Editing a nanobody against the toxin RelE3

The starting design is a 122-residue nanobody that lies across a strand and the neighbouring helices of RelE3, a toxin from an unclassified Methanothrix.

Target sequence: MVFTLELSRTAQKALNKLPANAVKRIWAHLEEIKNDPYRPRPLADIVPVEGSDITYRLRIGRLRVEYEVHENNDSIKISKIFRKKRSSDYR

Starting nanobody: QVQLQESGGGLVQAGGSLRLSCAASGTDFIIYFAGWYRQAPGKERELVASIFSNGDTDYADSVKGRFTISRDNAKNTVYLQMNSLKPEDTAVYYCAVLAFRPGRWTRVDTYWGQGTQVTVSS

Predicted structure:
Amino acid sequence: MVFTLELSRTAQKALNKLPANAVKRIWAHLEEIKNDPYRPRPLADIVPVEGSDITYRLRIGRLRVEYEVHENNDSIKISKIFRKKRSSDYR
Amino acid sequence: QVQLQESGGGLVQAGGSLRLSCAASGTDFIIYFAGWYRQAPGKERELVASIFSNGDTDYADSVKGRFTISRDNAKNTVYLQMNSLKPEDTAVYYCAVLAFRPGRWTRVDTYWGQGTQVTVSS
């Protein structure tokens, strides 16, 4: 049984702003996390997010996808999609 | 809940043209991403052309300049115009869409058509 994928309104808006090649990369990795949302891969790291037992961050280059794994419903809820800003962007 | 129907395949001589159509039906969905894949006997399925909701397109190197993907949002239909066809283009062509279905959370699913045969004779 694979997990179902769901997007928050915030995540959907973020996805709509990304260029096509970024969306294609995200889509390929979405298919992977549907089958195993926990296992990191050489080209796409997965780290737990502090403060939550069920929240993870998928890291694809500068792209970040935050999601919750709800095992009782077999669902992955994607809450945020964003690009990591350079340190110079935090001035 | 989203059904795809491909059409437009068939037999054509090398150098000819075909236009494939993929009509999506169902309720309360938006096609975010659509692609045409092909699979020849004994080969793996490969992505041939893709089109995103913003209109951006991408093509496999083997079809660039010959194939054009397009969409008609009013009809929820995706097209593949195939020109200058070669015998190596012979394959079953599949339409695939990444569809968003609204709700409290937007459900994201990939749907596949049944495929349409394209045969290019020399």

Numbering runs sequentially along each chain, without an antibody scheme. The binder's CDR3 loop pairs backbone to backbone with the target strand at Leu5 and Leu7, CDR1 meets target Leu15, and CDR2 covers target Ala20, Val23 and Lys24. All structures and outcomes here are computed, and none has been checked by experiment. Each candidate is made from, and compared with, the best design so far, called the reference.

The first candidate is W105F/T106V, in CDR3. Binder Trp105 rests against target Glu6, Leu7, Ser8 and Lys77, while Thr106 hydrogen-bonds to target Gln12 and the Leu7 backbone. Which way does predicted affinity move? Downward, and the binder can no longer be placed reliably. The smaller ring or the missing hydroxyl could be responsible.

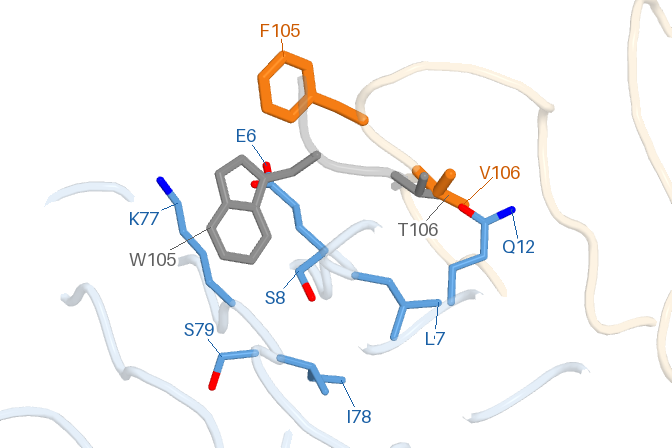
W105F/T106V beside target Leu7, Gln12 and Lys77, with old side chains in gray, new ones in orange and target residues in blue. Throughout, dashed lines are the polar contacts of just the one model drawn; the discussion ignores those that don't recur across predictions.

S53R/R104P changes a CDR2 and a CDR3 residue, neither in steady contact with the target. Would you expect it to destabilise the complex? No, the complex is predicted to be stabilised, and this becomes the reference. The new residues make no lasting contact either, so contacts don't explain the gain, though proline may stiffen the loop.

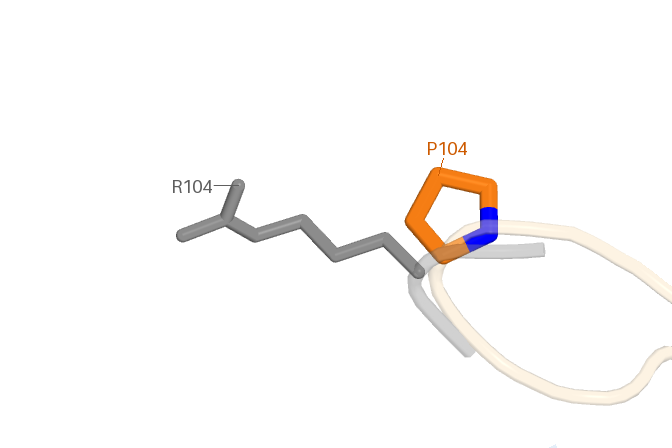
R104P, with no target residue near enough to be drawn.

In F33V/S50D, the outgoing CDR1 Phe33 leans on target Lys24, which CDR2 Ser50 only grazes. Does the pair disrupt association? Yes, modelled association suffers. Asp50 forms a salt bridge with that lysine, but Val33 has no steady contact, so the new charge pair may not repay the lost packing.

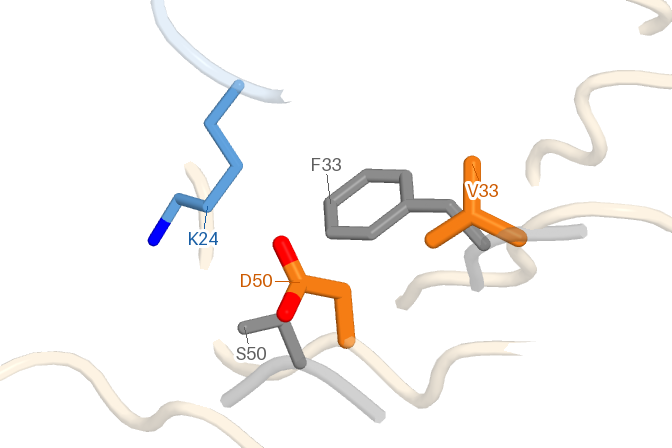
F33V/S50D beside target Lys24.

F52Y/W105K alters binder Phe52, which covers target Ala20, Val23 and Lys24, and Trp105 on the target strand. Does it give the target a stronger partner? No, a far weaker one is predicted, with no dependable pose. A lysine near target Lys77 might trade packing for repulsion, though the tyrosine could share the blame.

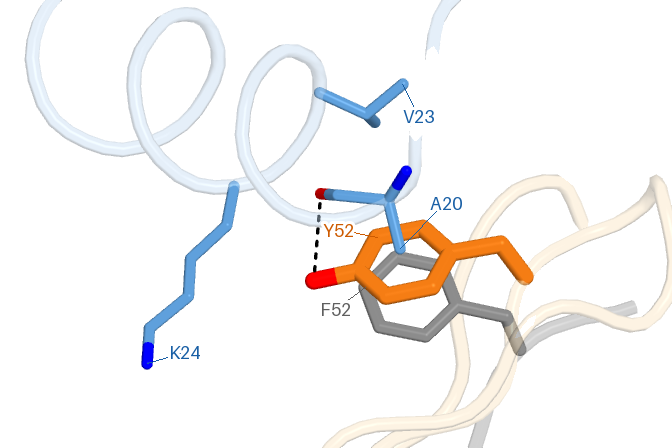
F52Y with target Ala20, Val23 and Lys24.

F33N replaces only the CDR1 ring that leans on target Lys24. Would you expect it to help the binder engage? No, it is predicted to hinder engagement severely, and no clear binding mode emerges. A polar amide probably suits this spot poorly.

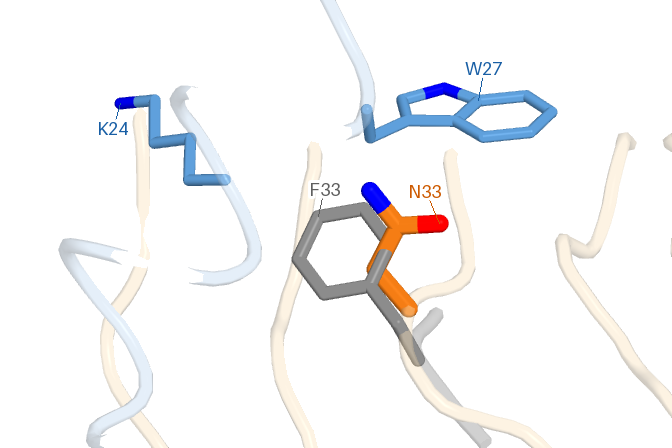
F33N near target Lys24 and Trp27.

T106E puts an acid in place of the threonine bonded to target Leu7 and Gln12. True or false: this candidate binds less tightly than the reference? True, by prediction, and its placement is uncertain. Glutamate may be too long to reproduce threonine's hydrogen bond to Gln12.

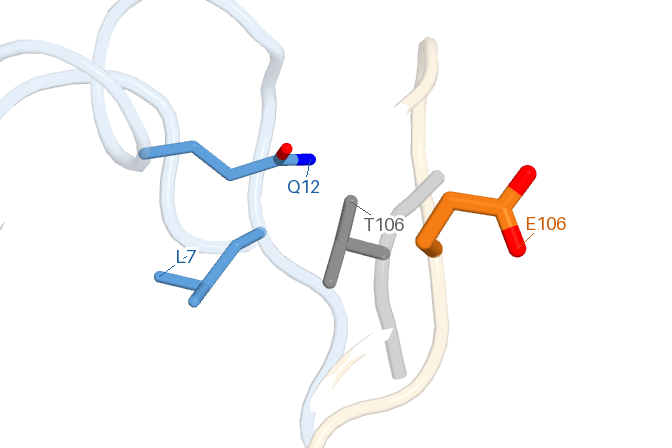
T106E with target Leu7 and Gln12.

R107K/T110Y edits CDR3, where Arg107 brushes target Thr4, Leu5 and Glu6, and Thr110 hydrogen-bonds to target Trp27 and Glu31. Where does computed affinity go? Sharply downward, leaving no trustworthy pose. Tyrosine may be too bulky for threonine's site, but the edits cannot be separated.

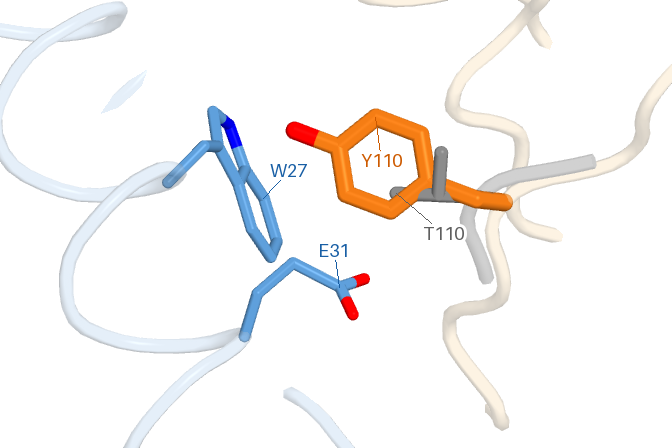
T110Y with target Trp27 and Glu31.

D58W/T106I replaces CDR2 Asp58, salt-bridged to target Lys24, and the threonine bonded to target Gln12. Should it destabilise the complex? Yes, the predicted destabilisation is large. The new contacts cannot be read reliably, but giving up both polar interactions is a plausible cause.

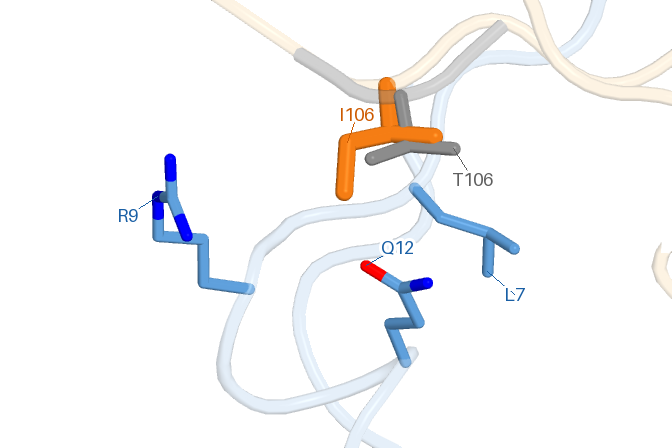
T106I near target Leu7, Arg9 and Gln12.

F52A removes the CDR2 ring lying over target Ala20, Val23 and Lys24. Does it disrupt association? No, association is predicted to improve, and the edit is carried forward. Ala52 only skims target Ala20, but binder Phe33 now reaches Ala20 and Val23, and binder Tyr32 gains a hydrogen bond to the backbone of target Asn16. Less bulk in CDR2 apparently lets CDR1 settle closer.

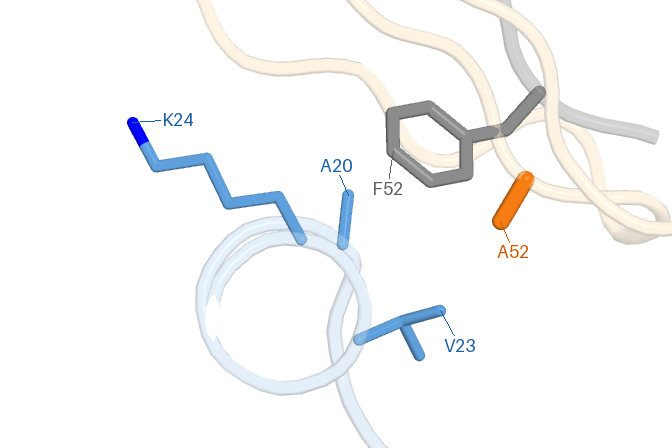
F52A with target Ala20, Val23 and Lys24.

L98Y/R107L changes CDR3 Leu98, which sits against target Trp27, and Arg107, against target Thr4. Is this a stronger partner than the reference? No, it is modelled as a much weaker one, without a settled position. Crowding at Trp27 or loss of the long, charged arginine could each contribute.

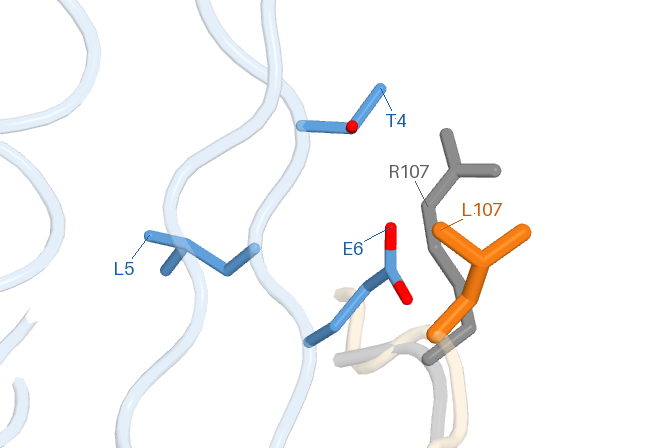
R107L beside target Thr4, Leu5 and Glu6.

W105D/T110V replaces the tryptophan on the target strand and the threonine bonded to target Trp27 and Glu31. Should it help engagement? No, the prediction is far worse. Asp105 finds no steady contact, and Val110 touches the threonine's partners without hydrogen bonding. CDR2 gains bonds to target Asn16, Lys17 and Leu18, while binder Tyr32 loses its bonds to the target backbone, suggesting that the binder shifts when CDR3 loosens.

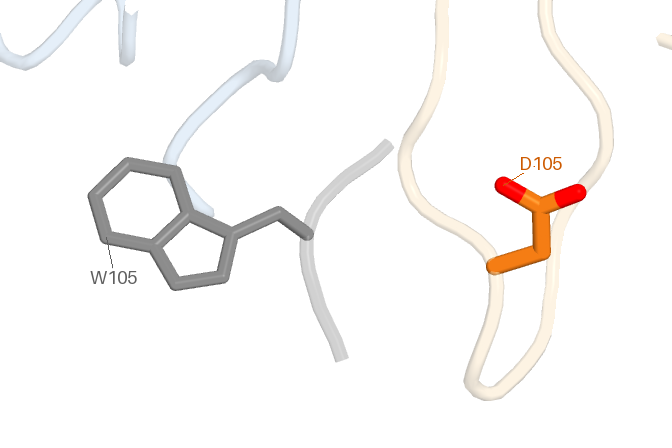
W105D, with the old binder laid onto the new pose and no target residue near enough to be drawn.

L98Y/V108F enlarges binder Leu98, next to target Trp27, and Val108, which pairs with the backbone of target Leu5 and touches Leu7. True or false: binding becomes less tight? True, predicted binding is far weaker, and no convincing pose appears. The aromatic rings may overfill a space suited to smaller side chains.

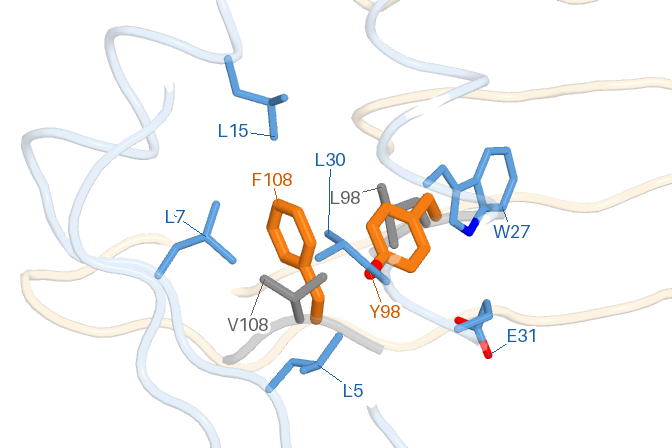
L98Y/V108F among target Leu5, Leu7, Trp27 and Leu30.

G35F/T106I changes CDR1 Gly35, scarcely in contact with target Trp27, and the threonine bonded to target Leu7 and Gln12. Which way does predicted affinity move? Downward. Phe35 meets Trp27 while binder Phe33 loses it, and Ile106 keeps the backbone pairing but not the Gln12 bond. The added packing seems not to cover those losses.

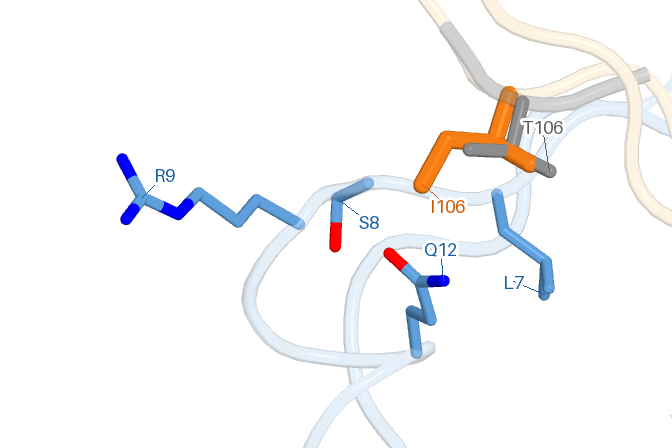
T106I with target Leu7, Ser8, Arg9 and Gln12.

F33V/S50D returns, now that binder Phe33 spans target Ala20, Val23, Lys24 and Trp27, with Ser50 still grazing the lysine. Would you expect it to destabilise this complex? Yes, and this time the predicted loss is large. Asp50 again makes its salt bridge, but Val33 hardly reaches the helix, and binder Leu47 loses touch with target Lys24. The pair may cost more because the ring now does more.

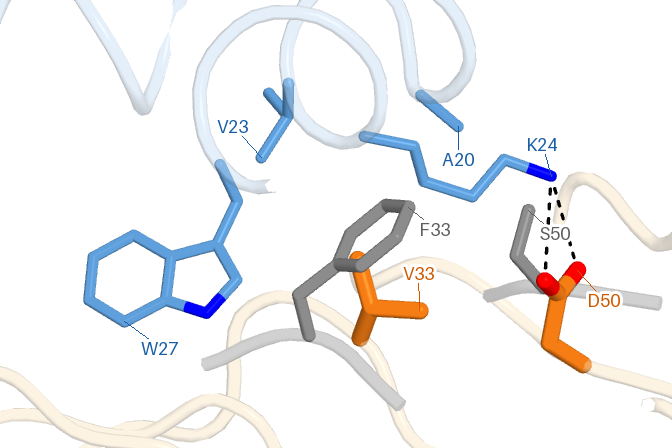
F33V/S50D with target Ala20, Val23, Lys24 and Trp27.

D58E/F100P lengthens the acid paired with target Lys24 and replaces CDR3 Phe100, which lies on target Leu7 and Gln12. Does it disrupt association? Yes, heavily in the prediction, which yields no reliable arrangement. Proline could distort CDR3 while removing its ring, and glutamate could misplace the salt bridge.

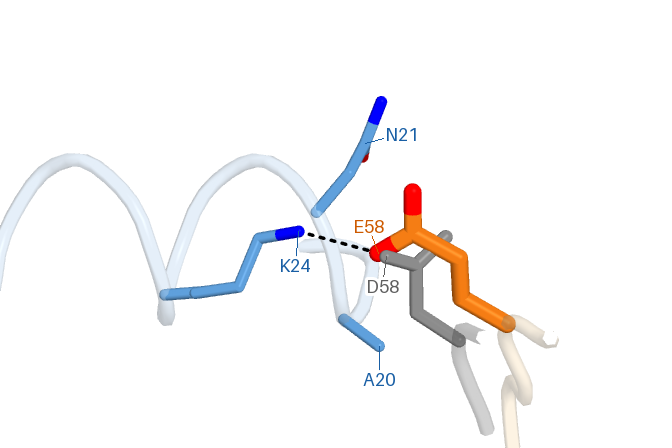
D58E near target Ala20, Asn21 and Lys24.

Y32N/F33P replaces neighbouring CDR1 aromatics: Tyr32, bonded to the backbone of target Leu15 and Asn16, and Phe33, spread along the target helix from Ala20 to Trp27. Does the target get a stronger partner? Yes, a far stronger one is predicted, and it becomes the reference. Asn32 bonds to Asn16 and the Leu15 backbone, while Pro33 fits against target Val23 and Trp27. Binder Tyr37, Arg53 and Phe100 gain contact with target Trp27, Asn16 and Leu15, respectively. A compact, stiffer loop may seat the whole face better, though neither edit can be credited alone.

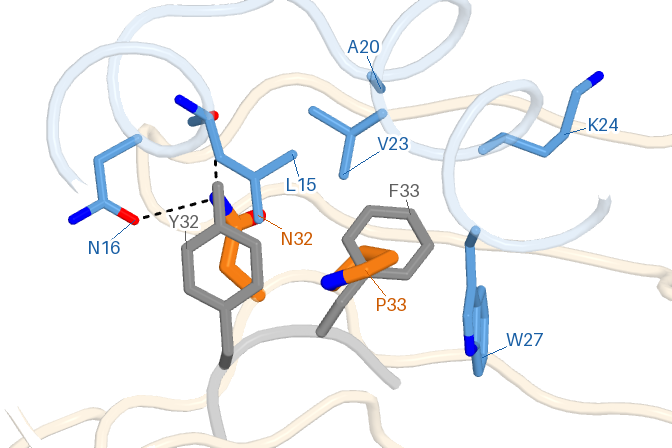
Y32N/F33P with target Leu15, Asn16, Val23 and Trp27.

G35K adds a long, charged side chain where the binder's glycine just reaches target Trp27. Would you expect it to help? No, it is predicted to hinder engagement. Lys35 lies against Trp27, but the binder's framework Tyr37 loses that contact. As with phenylalanine here, a large side chain appears to displace a neighbour.

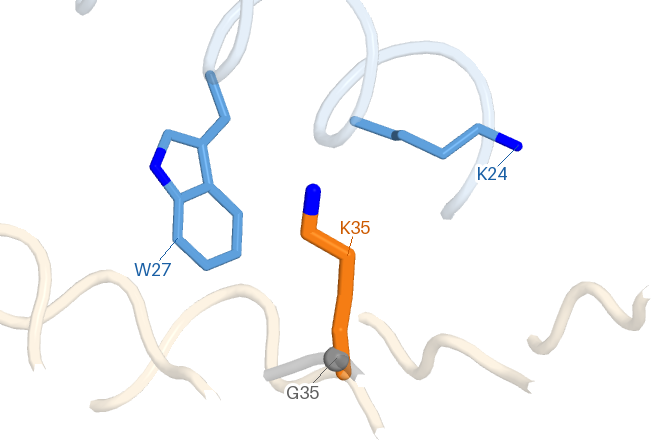
G35K near target Lys24 and Trp27.

T106I now comes alone, replacing the threonine bonded to target Leu7 and Gln12. True or false: it binds less tightly than the reference? True, as computed. Ile106 keeps the backbone pairing and touches target Leu7, Arg9 and Gln12, but Gln12 loses its hydrogen bonds to both this position and binder Gly103. The small hydroxyl side chain seems more useful than extra hydrophobic surface.

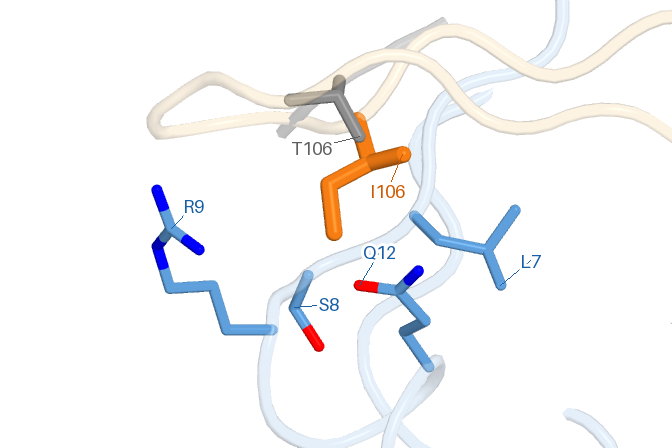
T106I beside target Leu7, Ser8, Arg9 and Gln12.

L98V/R107T shortens the CDR3 residues resting on target Trp27 and Thr4. Which direction does predicted affinity take? Steeply downward. Val98 still meets Trp27, but Thr107 leaves Thr4 and only brushes target Leu5 and Glu6. Binder Asn32, Tyr37 and Arg53 also lose interactions, hinting that one or both edits unsettle the wider interface.

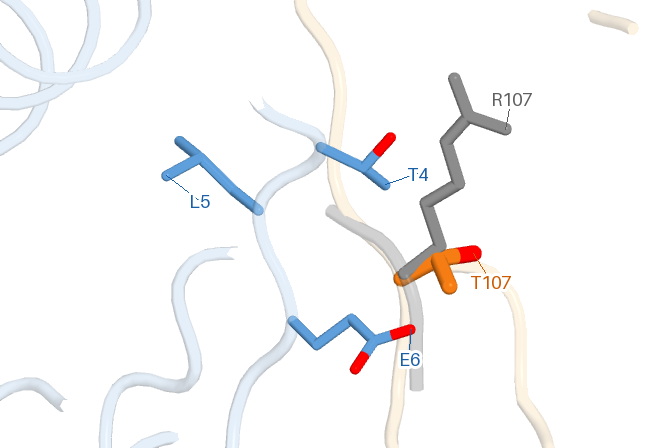
R107T with target Thr4, Leu5 and Glu6.

The best design overall carries Y32N/F33P/F52A/S53R/R104P. It is predicted to bind far better than the starting nanobody, and its interface is modelled with confidence.

Final nanobody: QVQLQESGGGLVQAGGSLRLSCAASGTDFIINPAGWYRQAPGKERELVASIARNGDTDYADSVKGRFTISRDNAKNTVYLQMNSLKPEDTAVYYCAVLAFRPGPWTRVDTYWGQGTQVTVSS

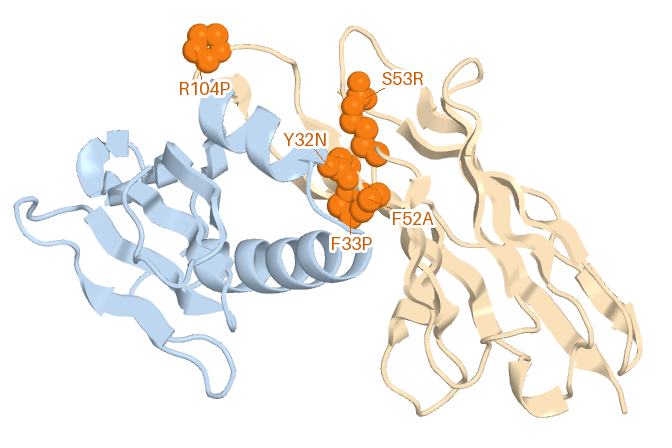
The whole final complex, with the target in pale blue, the binder in pale orange and side chains that differ from the start as orange spheres.

For RelE3, the predictions favor a CDR3 that pairs with the target strand at Leu5 and Leu7, backed by aromatic Phe100 and Trp105, a long Arg107 and a compact Val108. They favor threonines at binder positions 106 and 110, the first bonding to target Gln12 and the second to Trp27 and Glu31. Binder Leu98 supplies packing at target Trp27, and the acids Asp58 and Asp109 pair with target Lys24 and Lys34. Of these positions, only 106 is tested by itself, so the others are less certain.

Against the helices, the predictions favor small binder residues: a hydrogen-bonding Asn32 together with a nonpolar Pro33, glycine at 35 and alanine at 52. They count against asparagine at 33, bulk at 35, new aromatic rings around target Trp27, and trading a well-placed hydrogen bond for more hydrophobic contact.